The starting design is a nanobody modelled against a DUF4376 domain-containing protein from Phenylobacterium deserti. Its CDR2 lies along a target helix, while CDR3 covers a neighbouring strand and loop.

Target: MPQPFEAFRRRKLAEVNAAYAEYLAKGFPTAPFEGEPEPETLQCRHDTDRTNWISLQIACFATRDAGLEGELIPAPGIRCTSNRMYRITYGDALARLWVLFDQANAAQANFWRLKDAVRDCPTRQALNDIDLSEGWP

Starting nanobody: QVQLQESGGGLVQPGGSLRLSCAASGSTFSRLNIGWYRQAPGKQRELVAAITNRGNTYYADSVKGRFTISRDNAKNTVYLQMNSLKPEDTAVYYCTASDFRDQGYYWGQGTQVTVSS

Folding the sequences together gives this model.
């Protein structure tokens, strides 16, 4: 017979994982692109997305150091949750990435905070009282 | 639905200073990421400064060291202090806000800044 409290704790942790995934799945709003009236969002759902953004950020810093931030990023550009792709300048890309990483890192920090709270709870009532909607940027 | 109201624009001589204000209403201000875009006639709009809901700041290279963005959560207002103004800073300046929880993105009406002798 499984220990009911630990089973309840495991279920609560799964809910924390799901809340984090749900937050990331919404995407990260970015300013409308030039000539495009529809809003766009950027995806940063997992390590592959993060790696792609980091690679672009490295290129953005290199072009800024070289005075080339006015050049367009390589085709096909950045891809948004709409599946539309935009060739923007490296300077514009860097500005958008700055906001994205600030928010993505804050979300990850809140995820760790909630996991620690669940791990450290001494009772079922304390677990029930954890507000999974709190702390997201 | 966030509403943004810019103020503080005007005519100033080169080397002068202006302070733009952006007052926000209609949402929890502490959640908003606020930015200032500018657009001169015939040019693409440019993000010149931003401050996130965590207080972290971004500046375009063209304004770094001359412009300072700050926020006052008690007054629901973001400020852009613009020093050492140059003719190339002439543009309409727009306050923008994003709320990552509800996926909202909002623009103000803009305020004209003109730097001329």
């Amino acid at each position: 017979m499984p220990q009911p409290f630990e089973a309840f704790r495991r279920r609560k942790l799964a809910e924390v994982n799901a809340a984090y995934a749900e937050y990331l799945a919404k995407g990260f709003p970015t300013a409308p692109f030039e000539g495009e009236p529809e809003p766009e969002t950027l995806q940063c759902r997992h390590d592959t997305d993060r790696t792609n953004w980091i690679s672009l950020q490295i290129a953005c810093f290199a072009t800024r150091d070289a005075g080339l931030e006015g050049e367009l990023i390589p085709a096909p550009g950045i891809r948004c949750t709409s599946n539309r792709m935009y060739r923007i300048t490296y300077g514009d890309a860097l500005a958008r990435l700055w906001v994205l990483f600030d928010q993505a890192n804050a979300a990850q920090a809140n995820f760790w905070r909630l996991k620690d709270a669940v791990r450290d709870c001494p009772t079922r009532q304390a677990l029930n009282d954890i507000d999974l909607s709190e702390g997201w940027p | 639905q966030v509403q943004l109201q810019e103020s503080g624009g005007g005519l100033v001589q080169p080397g002068g200073s202006l302070r733009l204000s952006c007052a926000a209403s209609g949402s929890t201000f502490s959640r908003l990421n606020i930015g200032w875009y500018r657009q001169a006639p015939g040019k693409q709009r440019e993000l010149v400064a931003a401050i996130t809901n965590r207080g972290n700041t971004y500046y375009a290279d063209s304004v770094k060291g001359r412009f300072t963005i700050s926020r006052d959560n008690a007054k629901n207002t973001v400020y852009l202090q613009m020093n050492s103004l140059k003719p190339e800073d002439t543009a309409v300046y727009y306050c923008t806000a994003s709320d990552f929880r509800d996926q909202g993105y909002y623009w103000g009406q803009g305020t004209q800044v003109t730097v001329s002798s």

All structures and outcomes here are computed predictions of binding, not measurements. Numbering runs sequentially along each chain. Each trial edits the parent, the best design so far, and only improvements are carried forward.

What does T52D+R101K do? In CDR2, T52 hydrogen-bonds to target D102, while R101 in CDR3 bonds to the backbone of target W136. The pair is predicted to be strongly deleterious. No reliable binding mode emerges, possibly because D52 would bring negative charge up against target D102.

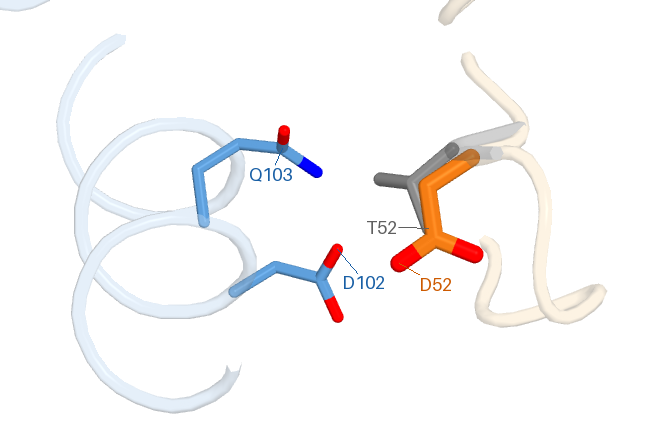
T52D overlaid on the parent's pose near target D102 and Q103, with the old side chain gray, the new one orange and target residues blue. The close-ups each come from a single predicted structure, whose polar contacts are dashed; the text goes by what most predictions agree on, which may be fewer bonds.

How does F100W+Y105Q fare? Both sit in CDR3, F100 against target F28, P29, V99 and Q103, and Y105 over target T30, A31 and P32. The calculation disfavors the pair. W100 hydrogen-bonds to target Q103 but leaves V99, and Q105 bonds to the backbone of target T30 and E40. These bonds may not repay the lost ring at 105.

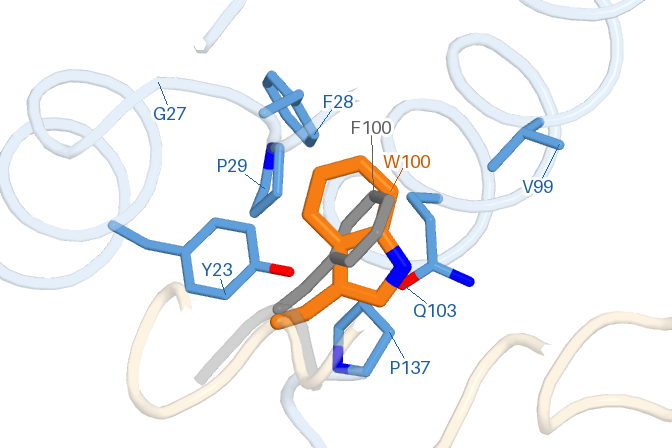
F100W beside target F28, P29, V99 and Q103.

What about N33Q+N56Y? N33 in CDR1 hydrogen-bonds to target Q103, and N56 in CDR2 touches target W98 and bonds to D102. This combination is heavily disfavored by the calculation. The model cannot place the nanobody with confidence, leaving no contacts to explain why.

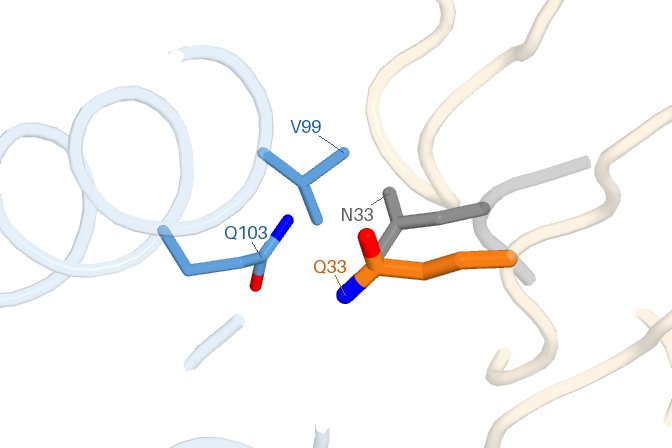
N33Q with target V99 and Q103.

Where does F100Y+Q103L lead? F100 sits by target F28 and P29, while the binder's Q103 touches target K26 and P29 and bonds to the G27 backbone. The predicted effect is deleterious. Y100 loses target V99, and L103 retains only P29. Leucine's side chain cannot hydrogen-bond, which may be part of the cost.

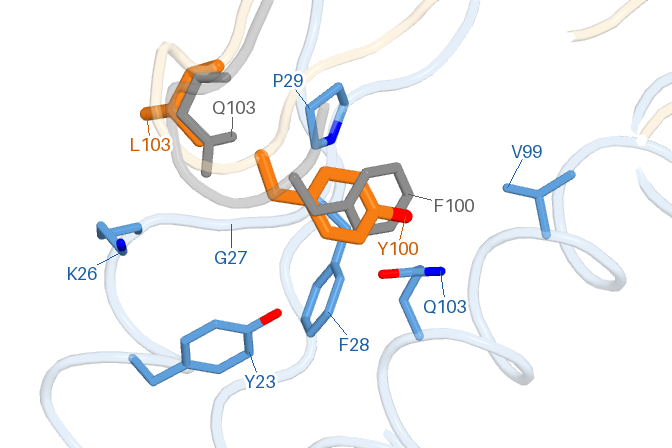
F100Y+Q103L around target K26, G27, F28 and P29.

And N56F+F100Y? N56 meets target W98 and D102 on the helix, and F100 spans the helix and strand. The calculation favors this pair, which becomes the parent. F56 rests against target W98 and D102, while Y100 keeps only F28 and P29. A ring beside tryptophan plausibly adds nonpolar contact, though neither edit is tested alone.

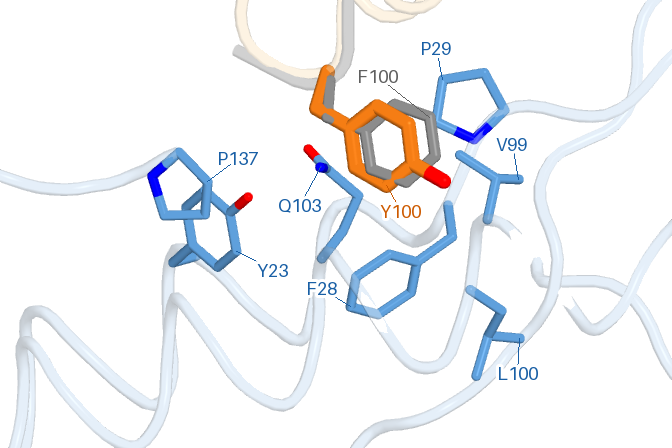
F100Y among target F28, P29, V99 and Q103.

What follows from T52N+R54S? T52 hydrogen-bonds to target D102, and R54, also in CDR2, forms a salt bridge with it and touches target A106. The result is predicted to be severely deleterious. No dependable complex is found, perhaps because both partners of D102 change at once.

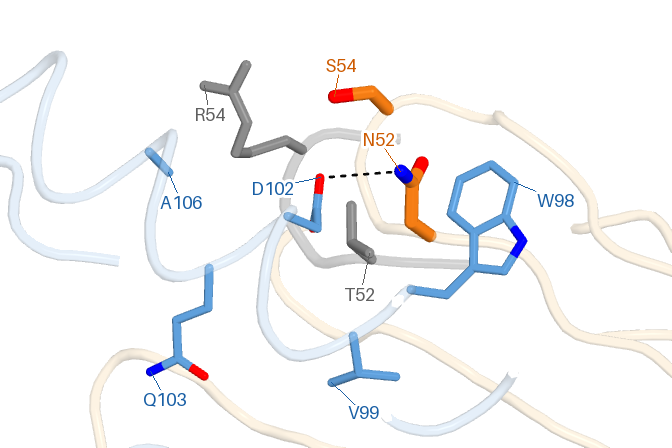
T52N+R54S near target W98, D102 and A106.

How does T52S+Y100E compare? T52 both touches and bonds to target D102, and Y100 lies against target F28 and P29. The edits are predicted to be beneficial, and both carry forward. S52 keeps the hydrogen bond, and E100 keeps the strand contacts. Binder L47 and A50 now reach target W98, suggesting that the smaller serine may let the helix settle closer.

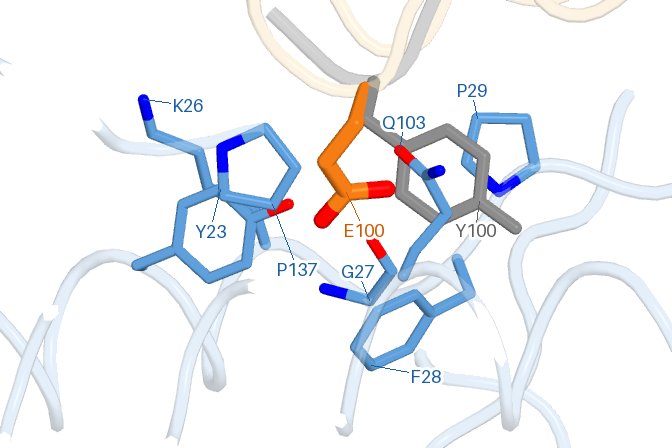
Y100E beside target Y23, F28 and P29.

What happens with N53V+Y105N? N53 in CDR2 hydrogen-bonds to target Q103, and Y105 covers target P29 through P32. The calculation strongly disfavors this variant. Its placement is uncertain, and losing either the polar bond or the broad ring could be responsible.

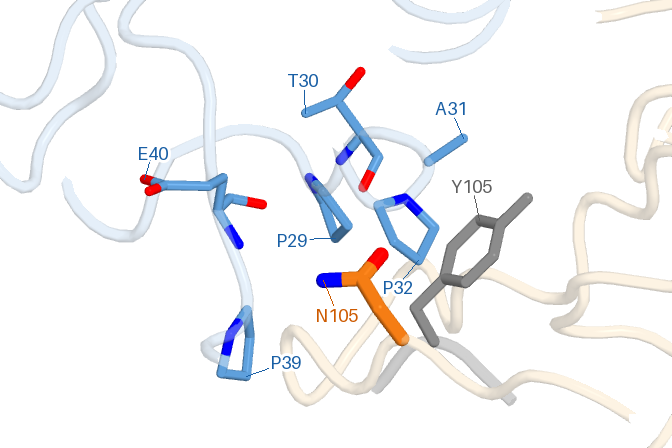
Y105N by target P29, T30, A31 and P32.

What is the effect of D99S+E100Q? In CDR3, D99 only grazes target P29, while E100 contacts target F28 and P29. The pair is favored by the calculation and enters the parent. S99 remains peripheral, but Q100 adds contact with target Y23 and bonds to the backbone of Y23 and G27. Its amide can donate hydrogen bonds to carbonyls, as charged glutamate cannot, though removing D99's charge may also contribute.

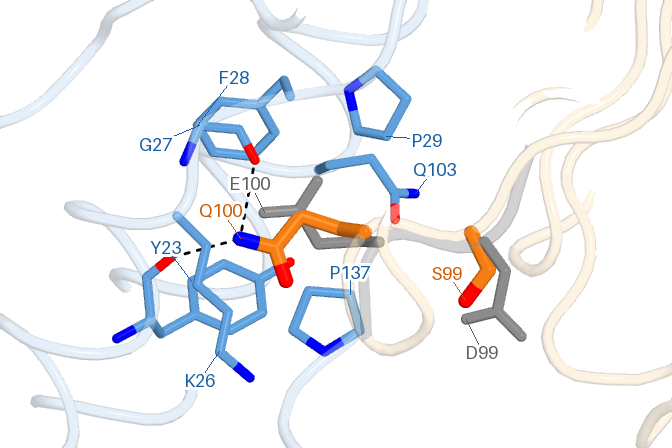
D99S+E100Q near target Y23, G27, F28 and P29.

How about Y58V+S99G? Y58 in CDR2 lies against target A95 and W98, and S99 hardly meets target P29. This is predicted to be deleterious. V58 loses A95, and Q100 shifts off target F28 and P29. A shorter side chain at 58 and a more flexible CDR3 are both plausible causes.

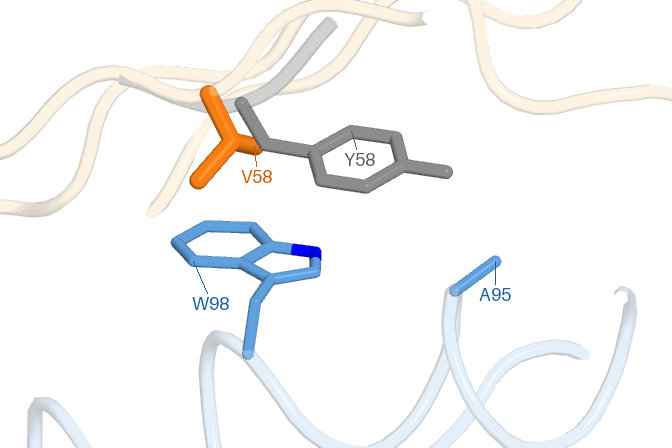
Y58V with target A95 and W98.

What comes of N33D+Q100Y? N33 now touches target V99, while Q100 bonds to the backbone of target Y23 and G27. The calculation disfavors the combination. D33 contacts target W98, and Y100 keeps those backbone bonds and adds one to target L24. However, N53 and R101 lose their bonds to target Q103 and W136, so local gains may come at the expense of the wider fit.

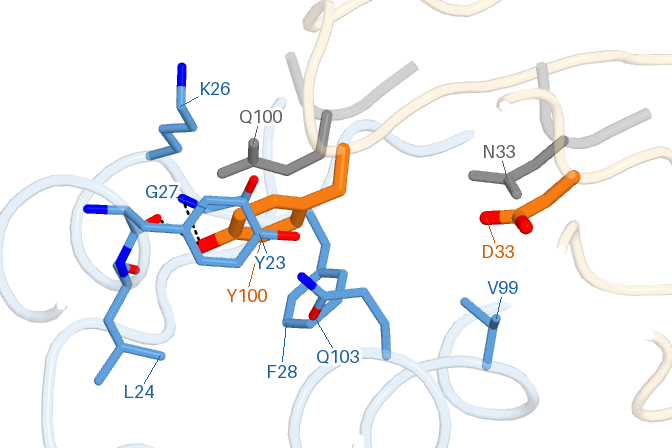
N33D+Q100Y among target Y23, L24, G27 and V99.

Where does I51F+S52G leave the design? I51 in CDR2 just brushes target W98, while S52 touches W98 and bonds to D102. The prediction is a deleterious change. F51 has no lasting target contact, G52 makes little, and binder N33 and N53 turn to target D102. This rearrangement may be a poor substitute for the serine hydroxyl.

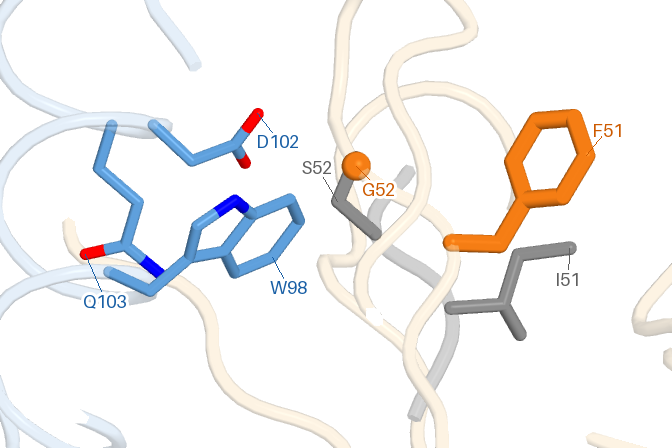
I51F+S52G near target W98, D102 and Q103.

What does Y58F+Q103W bring? Y58 contacts target A95 and W98, and binder Q103 touches target K26 and bonds to the G27 backbone. These edits are disfavored by the calculation. F58 keeps both helix contacts, whereas W103 only skims target K26 and T41. As with leucine at 103, the lost backbone bond is a likely cost.

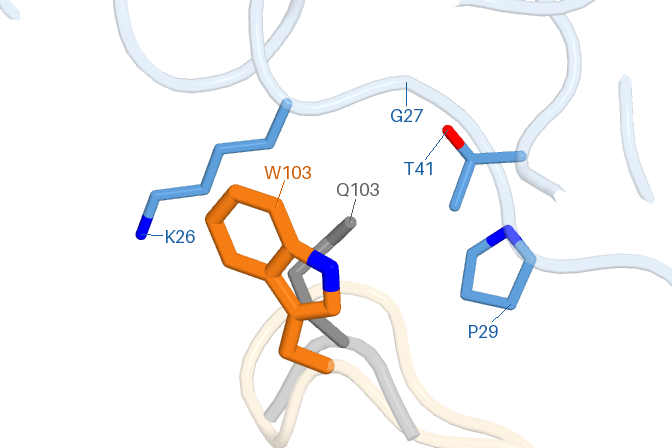
Q103W beside target K26, G27 and T41.

And I51Y+Y105Q? I51 is at the fringe of target W98, while Y105 lies across target P29 through P32. The pair is predicted to be highly deleterious. The model finds no convincing arrangement. Losing the ring at 105 again accompanies a setback, but added bulk at 51 could also disturb CDR2.

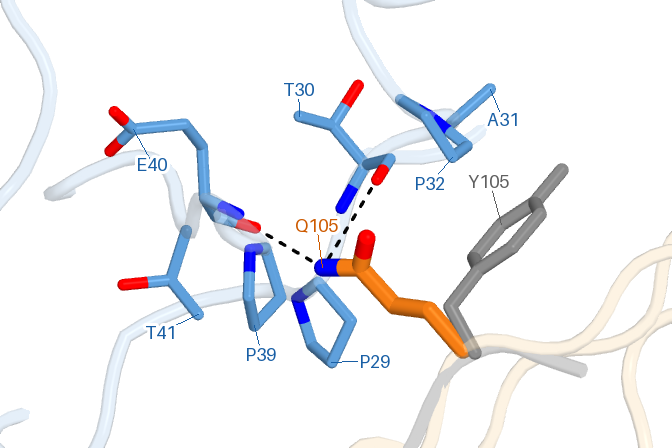
Y105Q by target P29, T30, A31 and P32.

How does F56I+Y58D turn out? F56 rests against target W98 and D102, and Y58 against A95 and W98. The calculation disfavors replacing them this way. I56 scarcely reaches the helix, D58 keeps only W98, and binder L47 loses W98. The tryptophan probably ends up with less nonpolar cover.

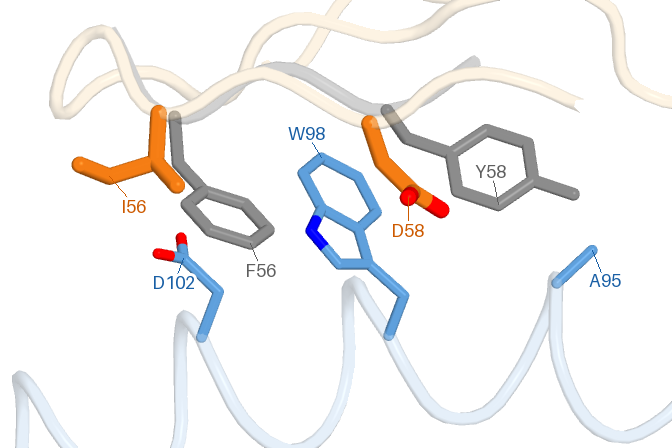
F56I+Y58D around target A95, W98 and D102.

What about R54T+Y58F? R54 forms a salt bridge with target D102 and touches A106, while Y58 meets target A95 and W98. The predicted effect is neutral, so the parent stays. T54 hydrogen-bonds to D102, and F58 keeps W98 but loses A95. Neither the salt bridge nor the tyrosine hydroxyl appears essential.

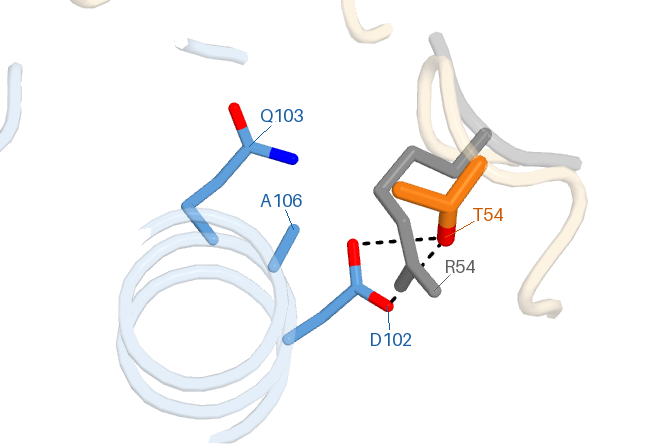
R54T with target D102, Q103 and A106.

What if the pair is R54T+Y58L? The same contacts are at stake, R54's with target D102 and A106 and Y58's with A95 and W98. This too is predicted to be neutral and is not carried forward. T54 again bonds to D102, and L58 touches W98. Alongside T54, leucine seems to serve about as well as phenylalanine.

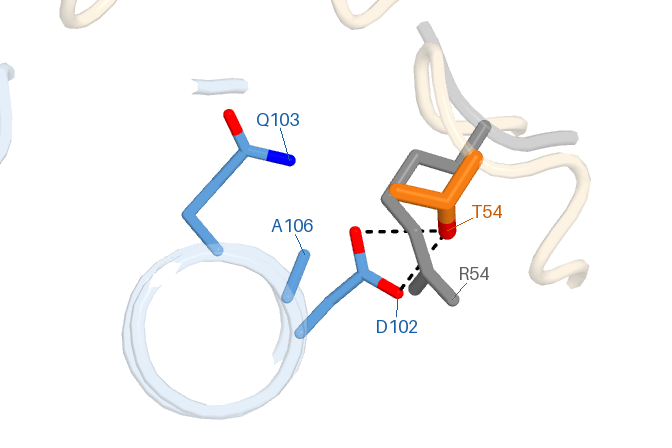
R54T near target D102 and A106.

What does Y58L+Y105W do? Y58 meets target A95 and W98, and Y105 covers target P29 through P32. The calculation disfavors the pair. L58 keeps both contacts, but W105 misses P29, and binder D61 loses its salt bridge with target R64. Since L58 is tolerated with T54, suspicion falls on the bulkier tryptophan, though it is not isolated.

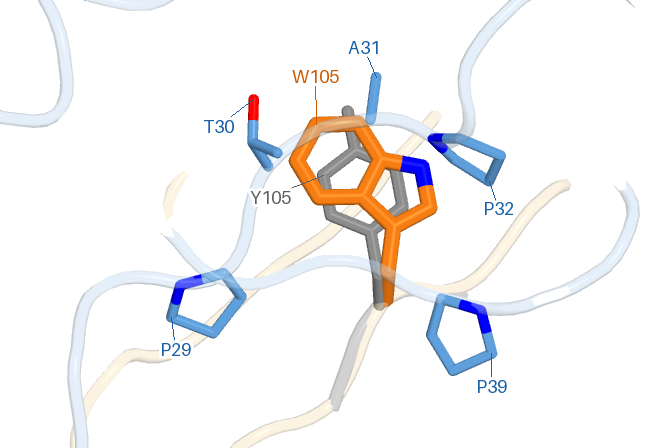
Y105W over target P29, T30, A31 and P32.

The best design overall carries T52S+N56F+D99S+F100Q. It is strongly favored over the start by the calculation, and its interface is modelled with confidence.

Final nanobody: QVQLQESGGGLVQPGGSLRLSCAASGSTFSRLNIGWYRQAPGKQRELVAAISNRGFTYYADSVKGRFTISRDNAKNTVYLQMNSLKPEDTAVYYCTASSQRDQGYYWGQGTQVTVSS

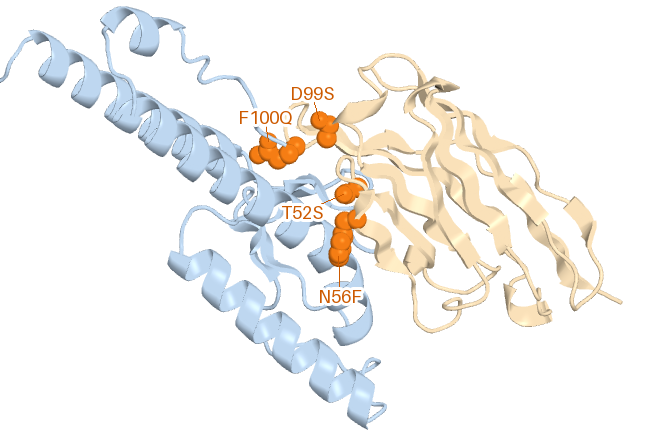
The final complex, with the target pale blue, the binder pale orange and side chains that differ from the start as orange spheres.

On the target helix, the predictions favor nonpolar cover for W98 and A95, supplied by F56 and Y58 with help from L47 and A50. Target D102 suits a small hydroxyl at 52 and a hydrogen-bond donor, arginine or threonine, at 54. Along the strand, they favor glutamines at binder 100 and 103, bonding to the backbone around target Y23 and G27, and tyrosine at 105 across target P29 through P32.

The predictions argue against bulky rings at 51, losing the hydroxyl at 52, hydrophobic replacements at 103 and the substitutions tried at 105. Because every edit comes with a partner, these preferences for single positions remain inferences.